# Changing a nanobody against a homeobox-leucine zipper protein

The target is a homeobox-leucine zipper protein from malvids, possibly a single domain of it: MDFQSQKLYSPKFNKKRLNQEQVRLLERSFIANKKLEPELKLQLANQLGVLPRQVAIWYQNKRARWKTQSLELDYNTLQVKLDNALSEKRRLEKDVKYLQEELRKAQEMMFAMNSTQRDYISSSPTTTKSSAA

The starting nanobody, numbered sequentially along its chain: EVQLVESGGGLVQPGGSLRLSCAASGRTSSIFAEGWFRQAPGQEREFVALILVRIGRTDYSDSAKGRFTISRDNAKNTVYLQMNSLKPEDTGVYFCAANLRPGLEWSYWGQGTQVTVSS

Predicted structure:
């Protein structure tokens, strides 16, 4: 990819603003620091012999191109994290279902034991209290 | 080939609102990102807002943030720019743009629509 041709294909309305050497300096600055702090803006404007607003516009336009790539990368990273979270959720749901079934079996066993004990007691003339109430 | 046609520009008073539209036609399934740029007289074309078509993520220039909203109707292949709290500094020709791959120059441009903010 020819980085100079990307700069030179800016809309014709602004083609006399920056020469190739000025663009190279701005590109090096952008690679080092995507954020244009006020001190850096003034420093670059002075080095280039241009207005600070021209530096700001260049940075905004460069950041827009860079951001299309950055946002896609972030999206793909989040997609992987979501897939992992969904897998963990499914695993935990299986654990919950398993534990719920084990609880149900234990409750049924306790109920069957109480019913058997109650039937045995109720068939006797001397009834023994077999429940909490 | 992708064609972009802007509409919705006009004259508005400071503090007012406008909604710009950009209809895309042609090979629209190839569009990776769409955006809005503006150009005031004697100024360079300046980024305003972008949206990634497939995933809906957005970004804004500092001057647009909080006042402008980019959105897209995928069924109509149309991107919008809702501009609120307009200022005289927002005056210019607004261009819709598209690119087909992340990180590359914006390859397709509309002809622009004029927005004028004056009292």
């Amino acid at each position: 990819m020819d980085f100079q041709s990307q700069k030179l294909y800016s809309p014709k309305f602004n083609k006399k603003r920056l020469n190739q050497e000025q663009v190279r300096l701005l590109e090096r600055s952008f690679i080092a620091n995507k954020k244009l702090e006020p001190e850096l803006k003034l420093q670059l404007a002075n080095q280039l012999g241009v207005l600070p607003r021209q530096v700001a516009i260049w940075y905004q336009n460069k950041r827009a191109r860079w951001k299309t790539q950055s946002l896609e990368l972030d999206y793909n990273t989040l997609q992987v994290k979501l897939d992992n979270a969904l897998s963990e959720k499914r695993r935990l749901e299986k654990d919950v279902k398993y534990l719920q079934e084990e609880l149900r079996k234990a409750q049924e066993m306790m109920f069957a034991m109480n019913s058997t004990q109650r039937d045995y007691i109720s068939s006797s003339p001397t009834t023994t209290k077999s429940s909490a109430a | 080939e992708v064609q972009l046609v802007e509409s919705g520009g006009g004259l508005v008073q400071p503090g007012g609102s406008l909604r710009l539209s950009c209809a895309a036609s042609g090979r629209t399934s190839s569009i990776f990102a769409e955006g809005w740029f503006r150009q005031a007289p004697g100024q360079e074309r300046e980024f305003v807002a972008l949206i990634l078509v497939r995933i809906g993520r957005t970004d804004y220039s500092d001057s647009a943030k909080g006042r402008f909203t980019i959105s897209r109707d995928n069924a109509k292949n149309t991107v919008y720019l809702q501009m609120n709290s307009l200022k005289p500094e927002d005056t210019g020709v607004y261009f819709c743009a598209a690119n087909l791959r992340p990180g590359l120059e914006w390859s397709y441009w509309g002809q622009g629509t004029q927005v004028t903010v004056s009292s």

All structures and effects on binding described here are computer predictions, not laboratory measurements.

## Candidate 1: Gly103→Asn

The starting nanobody is the first reference, the design to beat. Its Gly103, in the CDR3 loop, makes a backbone hydrogen bond to the target's Thr68. What happens when this position gains a small polar side chain?

Result: Predicted affinity falls sharply, and the candidate has no reliable placement on the target. Glycine permits close approaches and unusual backbone angles, and asparagine may interfere with either.

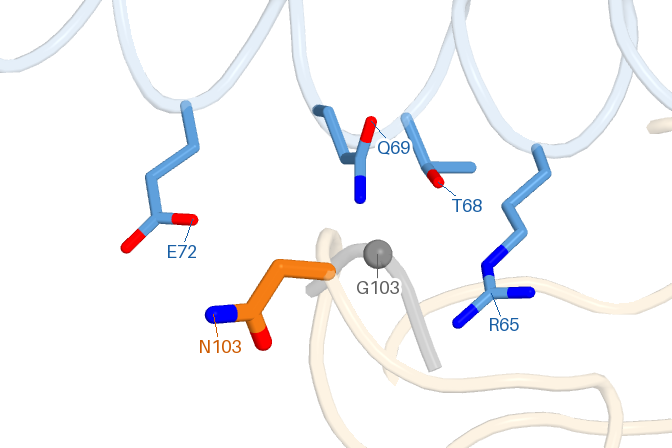
Gly103→Asn near target Arg65, Thr68, Gln69 and Glu72, with the old residue in gray, the new one in orange and the target's residues in blue. Here and below, any dashes link polar atoms that lie close in one sampled model; only those that persist from model to model count as bonds in the text.

## Candidate 2: Gly103→Tyr

How does an aromatic ring fare in place of the same binder glycine, whose backbone bonds to target Thr68?

Result: The modelled interface deteriorates badly, leaving the binding geometry uncertain. Tyrosine and asparagine differ greatly, so their shared outcome suggests that having a side chain here is itself the problem.

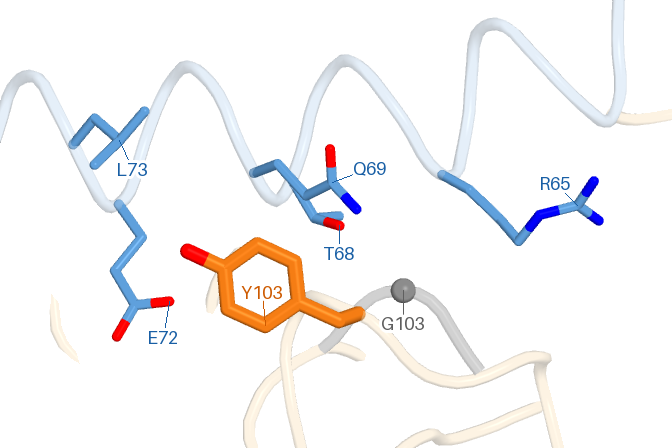
Gly103→Tyr with target Arg65, Thr68, Gln69, Glu72 and Leu73.

## Candidate 3: Ile55→Leu and Arg57→Gln

In the binder's CDR2, Ile55 rests against target Tyr75 and Arg57 against target Leu71. What follows from reshaping the first and making the second shorter and neutral?

Result: The pair is expected to hurt considerably, and no dependable complex emerges. Different branching could spoil the fit to Tyr75, or glutamine could cover Leu71 less well than arginine's long stem. The two effects cannot be separated.

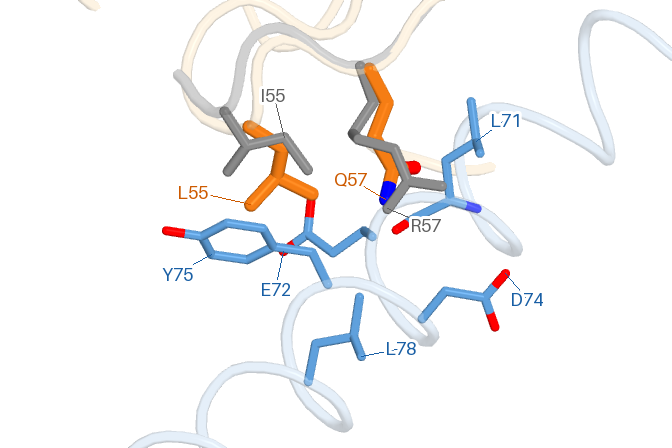
Ile55→Leu and Arg57→Gln, overlaid on the reference pose, with target Leu71, Glu72, Asp74, Tyr75 and Leu78.

## Candidate 4: Leu52→Asn

The binder's Leu52, in CDR2, lies against Thr68, Leu71 and Glu72 of the target helix. What does a polar residue of similar size do here?

Result: Predicted affinity drops steeply, with no trustworthy pose. An amide is probably a poor substitute for a hydrocarbon side chain beside Leu71, since burying it costs hydrogen bonds to water.

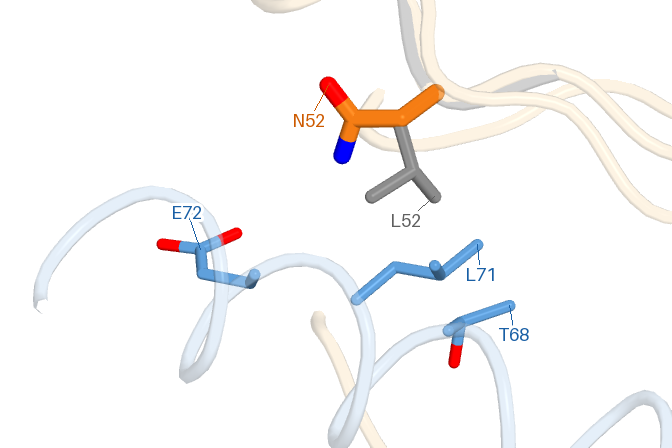
Leu52→Asn, overlaid on the reference pose, with target Thr68, Leu71 and Glu72.

## Candidate 5: Leu104→Phe

Leu104 in the binder's CDR3 only grazes target Arg65. Does a larger, aromatic residue make a difference?

Result: The modelled interface improves, and this candidate becomes the reference. Phe104 also just brushes Arg65, so the contacts do not explain the gain. The ring might help settle the loop.

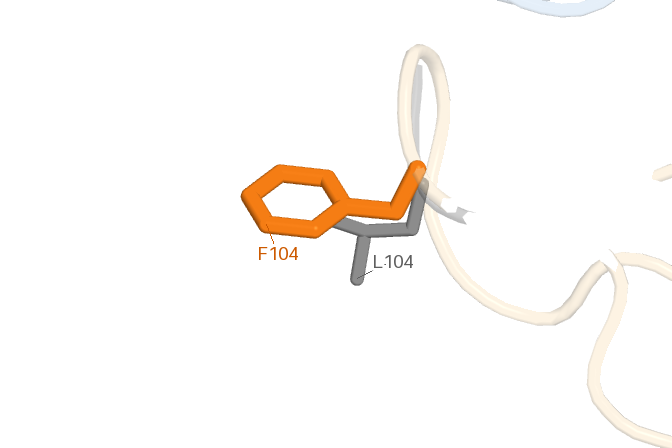
Leu104→Phe, with the previous binder overlaid on the new pose and no target residue near enough to draw.

## Candidate 6: Leu50→Ile and Arg54→Phe

In the binder's CDR2, Leu50 touches target Ala64 and Arg54 forms a salt bridge with target Glu72. What is the effect of a differently branched residue at 50 and an uncharged ring at 54?

Result: The modelled interface deteriorates severely and the pose becomes unreliable. Phenylalanine cannot make the salt bridge, which is a plausible cause, although isoleucine may contribute too.

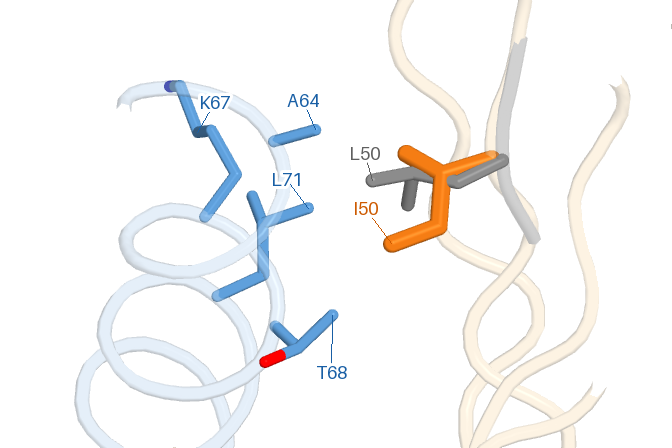
Leu50→Ile, overlaid on the reference pose, with target Ala64, Lys67, Thr68 and Leu71.

## Candidate 7: Arg101→Leu

The binder's Arg101, in CDR3, has only a glancing contact with target Thr68. How does a hydrophobic replacement perform?

Result: It is expected to hurt greatly, and no convincing arrangement of the two proteins is found. So faint a contact cannot account for this. Arginine may instead support the loop's shape or supply useful charge.

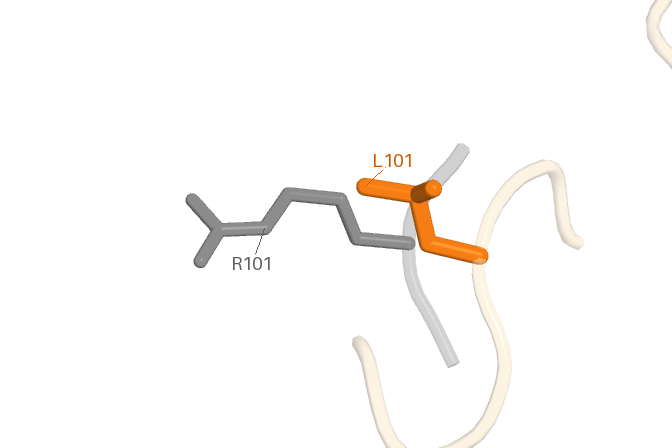
Arg101→Leu, with no target residue close enough to show.

## Candidate 8: Leu52→Ile and Arg54→Lys

Binder Leu52 meets target Thr68, Leu71 and Glu72, while binder Arg54 pairs with that same glutamate. What happens when each is exchanged for a close chemical relative?

Result: Predicted affinity falls a long way, and the binder's position is left in doubt. Hydrophobicity and charge are both preserved, so shape probably matters. Isoleucine branches closer to the backbone, and lysine lacks arginine's broad hydrogen-bonding tip; either could be responsible.

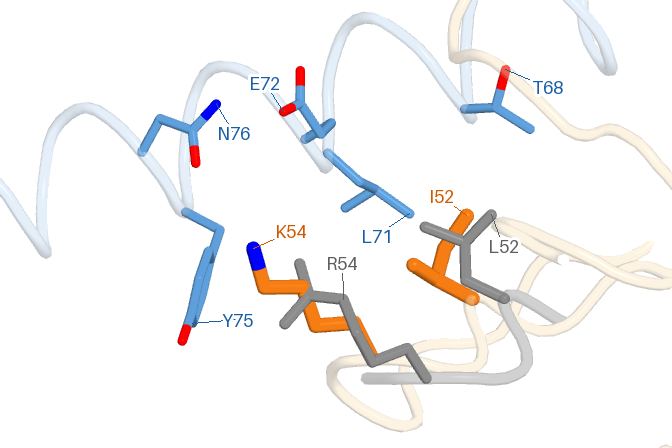
Leu52→Ile and Arg54→Lys with target Thr68, Leu71, Glu72, Tyr75 and Asn76.

## Candidate 9: Asn99→Gly

Asn99, early in the binder's CDR3, makes marginal contact with target Thr68. What does removing its side chain do?

Result: The modelled interface deteriorates markedly, with no credible pose. Little direct contact is at stake, so the likelier explanation is that asparagine helps organize CDR3.

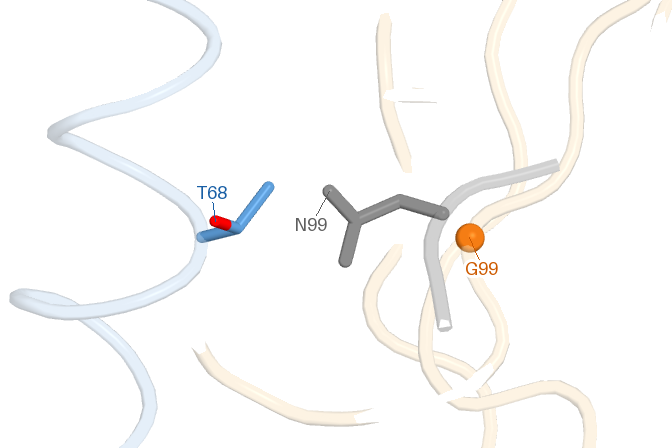
Asn99→Gly, overlaid on the reference pose, with target Thr68.

## Candidate 10: Phe32→Tyr and Leu52→Phe

Phe32 in the binder's CDR1 leans on target Thr68 and Glu72. Binder Leu52 touches both of these as well as Leu71. How does this patch respond to an added hydroxyl at 32 and a ring at 52?

Result: These changes are expected to hurt substantially, and the complex cannot be placed with confidence. Enlarging both residues may crowd the helix, though neither can be singled out.

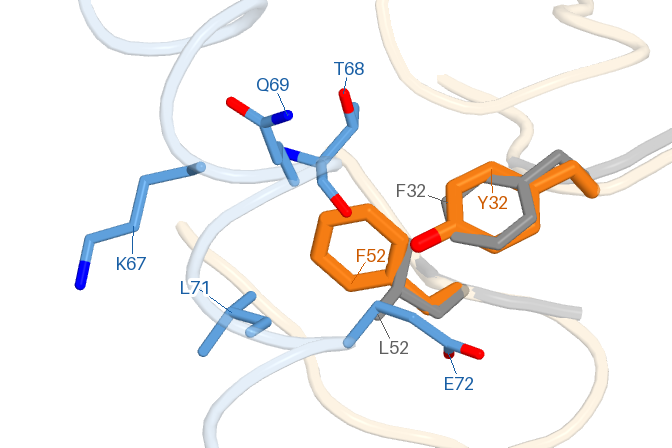
Phe32→Tyr and Leu52→Phe, overlaid on the reference pose, with target Lys67, Thr68, Gln69, Leu71 and Glu72.

## Candidate 11: Ile55→Leu and Asn99→Asp

Binder Ile55 contacts target Tyr75, and binder Asn99 skims target Thr68. What comes of keeping both sizes while altering the branching at 55 and adding negative charge at 99?

Result: Predicted affinity falls heavily, again without a dependable pose. Leucine may fit Tyr75 poorly, or aspartate may disturb CDR3. Ile55→Leu also appears in candidate 3, but it is never tested alone.

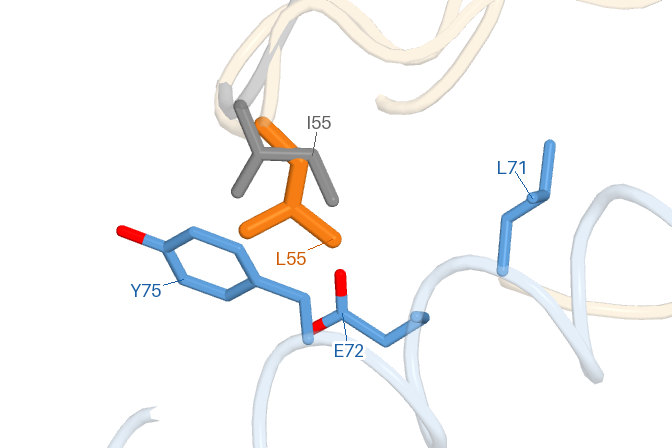
Ile55→Leu, overlaid on the reference pose, with target Leu71, Glu72 and Tyr75.

## Candidate 12: Leu50→Phe and Val53→Thr

In the binder's CDR2, Leu50 reaches target Ala64, while Val53 has no persistent contact with the target. What do a ring at 50 and a polar group at 53 bring?

Result: Predicted affinity rises, and both changes join Phe104 in the new reference. Phe50 spreads across target Ala64, Lys67, Thr68 and Leu71, while Thr53 still makes no lasting contact. The ring plausibly fills space beside the small alanine and covers nonpolar parts of its neighbours, but a contribution from Thr53 cannot be excluded.

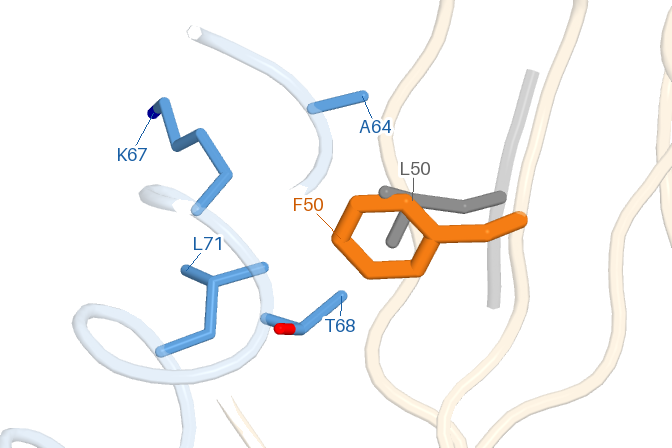
Leu50→Phe with target Ala64, Lys67, Thr68 and Leu71.

## Candidate 13: Asn99→Gly

In the updated reference, binder Asn99 has no consistent contact with the target. How does glycine fare in this setting?

Result: Once more the change is expected to hurt badly, and the pose is uncertain. With no steady target contact to lose, this strengthens the inference that Asn99 works within the binder.

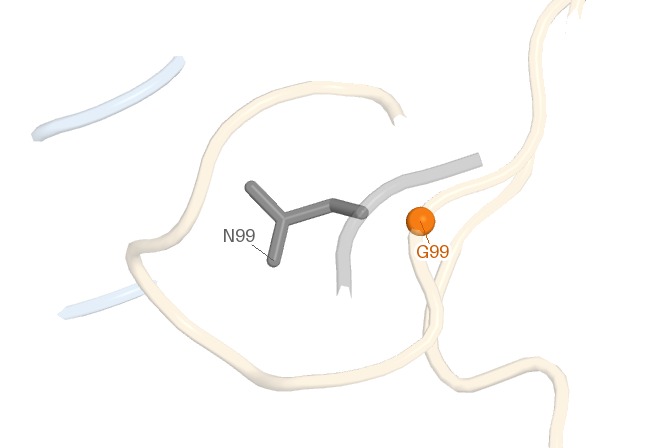
Asn99→Gly, with no target residue within drawing distance.

## Candidate 14: Phe32→Lys

The binder's Phe32 still sits against target Thr68 and Glu72. What happens when its ring gives way to a flexible, positively charged chain?

Result: The modelled interface improves, and Lys32 is carried into the reference. The lysine makes no steady target contact, so a direct salt bridge does not explain the gain. Elsewhere, binder Arg54 gains a hydrogen bond to target Asn76 and binder Pro102 meets target Thr68, while binder Asp59 loses its packing against target Lys67. Removing the ring may let the neighbouring loops settle more favorably.

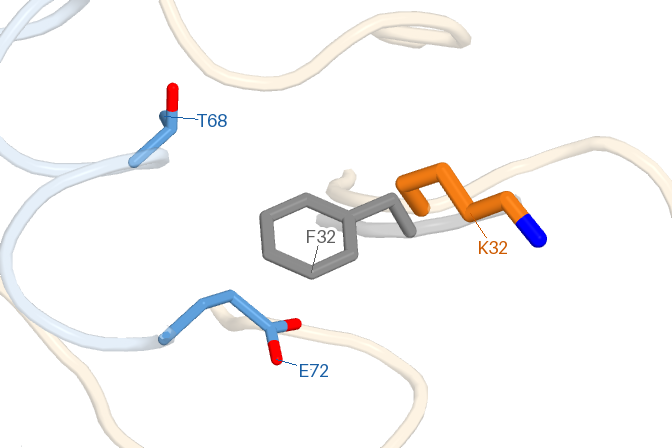
Phe32→Lys with target Thr68 and Glu72.

## Candidate 15: Gly103→Asp

The backbone of binder Gly103 now hydrogen-bonds both to target Thr68 and to the backbone of target Arg65. What does a negative side chain do beside that arginine?

Result: Predicted affinity falls sharply. The pose shifts, and Asp103 holds no steady contact with the target. Binder Leu52 loses target Glu72, and binder Pro102 loses target Thr68 and Gln69. New contacts do not compensate: binder Lys32 touches Glu72, binder Arg101 forms a salt bridge with it, and binder Phe104 meets Gln69. As with asparagine and tyrosine, the side chain probably prevents a close backbone approach.

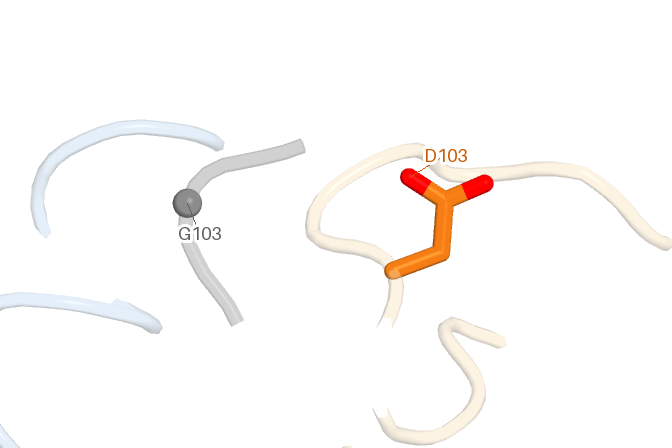
Gly103→Asp, with the previous binder overlaid on the new pose and no target residue near enough to draw.

## Candidate 16: Asp59→Gln

Asp59 in the binder's CDR2 now only brushes target Lys67 and Leu71. What does a longer, neutral residue do here?

Result: Predicted affinity is essentially unchanged, and the reference keeps Asp59. Gln59 lies against Lys67, but that added contact may merely offset the lost attraction between opposite charges.

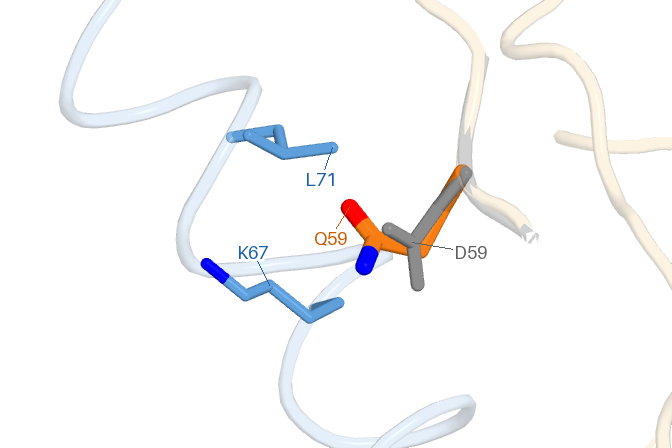
Asp59→Gln with target Lys67 and Leu71.

## The final design

Candidate 14 is the best overall, combining Phe32→Lys, Leu50→Phe, Val53→Thr and Leu104→Phe. Its predicted binding is far better than that of the starting nanobody, although confidence in the modelled interface is only moderate.

Its sequence is: EVQLVESGGGLVQPGGSLRLSCAASGRTSSIKAEGWFRQAPGQEREFVAFILTRIGRTDYSDSAKGRFTISRDNAKNTVYLQMNSLKPEDTGVYFCAANLRPGFEWSYWGQGTQVTVSS

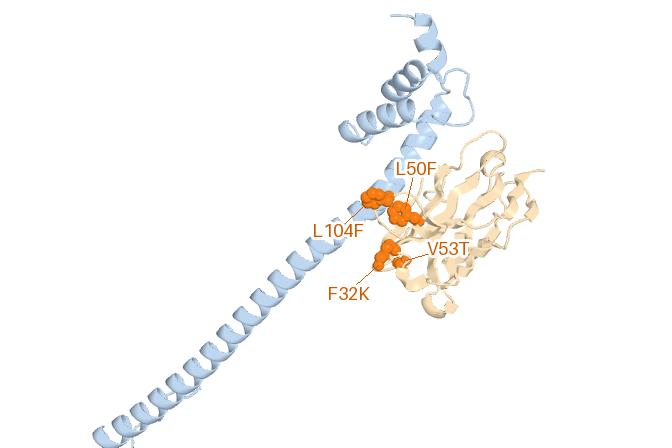
The whole final complex, with the target in pale blue, the binder in pale orange and the side chains that differ from the start as orange spheres.

## What this target wants from a binder

The predictions favor close-fitting hydrophobic side chains along the target helix from Ala64 to Tyr75. In the binder, that means a broad ring at 50, leucine at 52 and isoleucine against Tyr75 at 55. Beside them, binder Arg54 pairs with target Glu72 and hydrogen-bonds to Asn76. Of these positions, only 52 is tested alone.

In CDR3, the predictions favor glycine at 103, whose backbone bonds to target Arg65 and Thr68. Around it, binder Pro102 and Trp106 provide packing, and Glu105 forms a salt bridge with Arg65. The binder's framework also contributes: Gln43, Arg45, Glu46, Phe47 and Ser61 engage the target from Arg53 to Ala64, including a salt bridge between Glu46 and Arg53. These supporting residues are never varied, so their importance is inferred from contacts alone.

Binder residues with little direct contact matter too. The predictions favor lysine over phenylalanine at 32, phenylalanine over leucine at 104, and keeping Asn99 and Arg101, while 59 accepts aspartate or glutamine. They argue against adding a side chain at 103, making 52 polar, or assuming that a chemically similar residue will fit equally well in CDR2.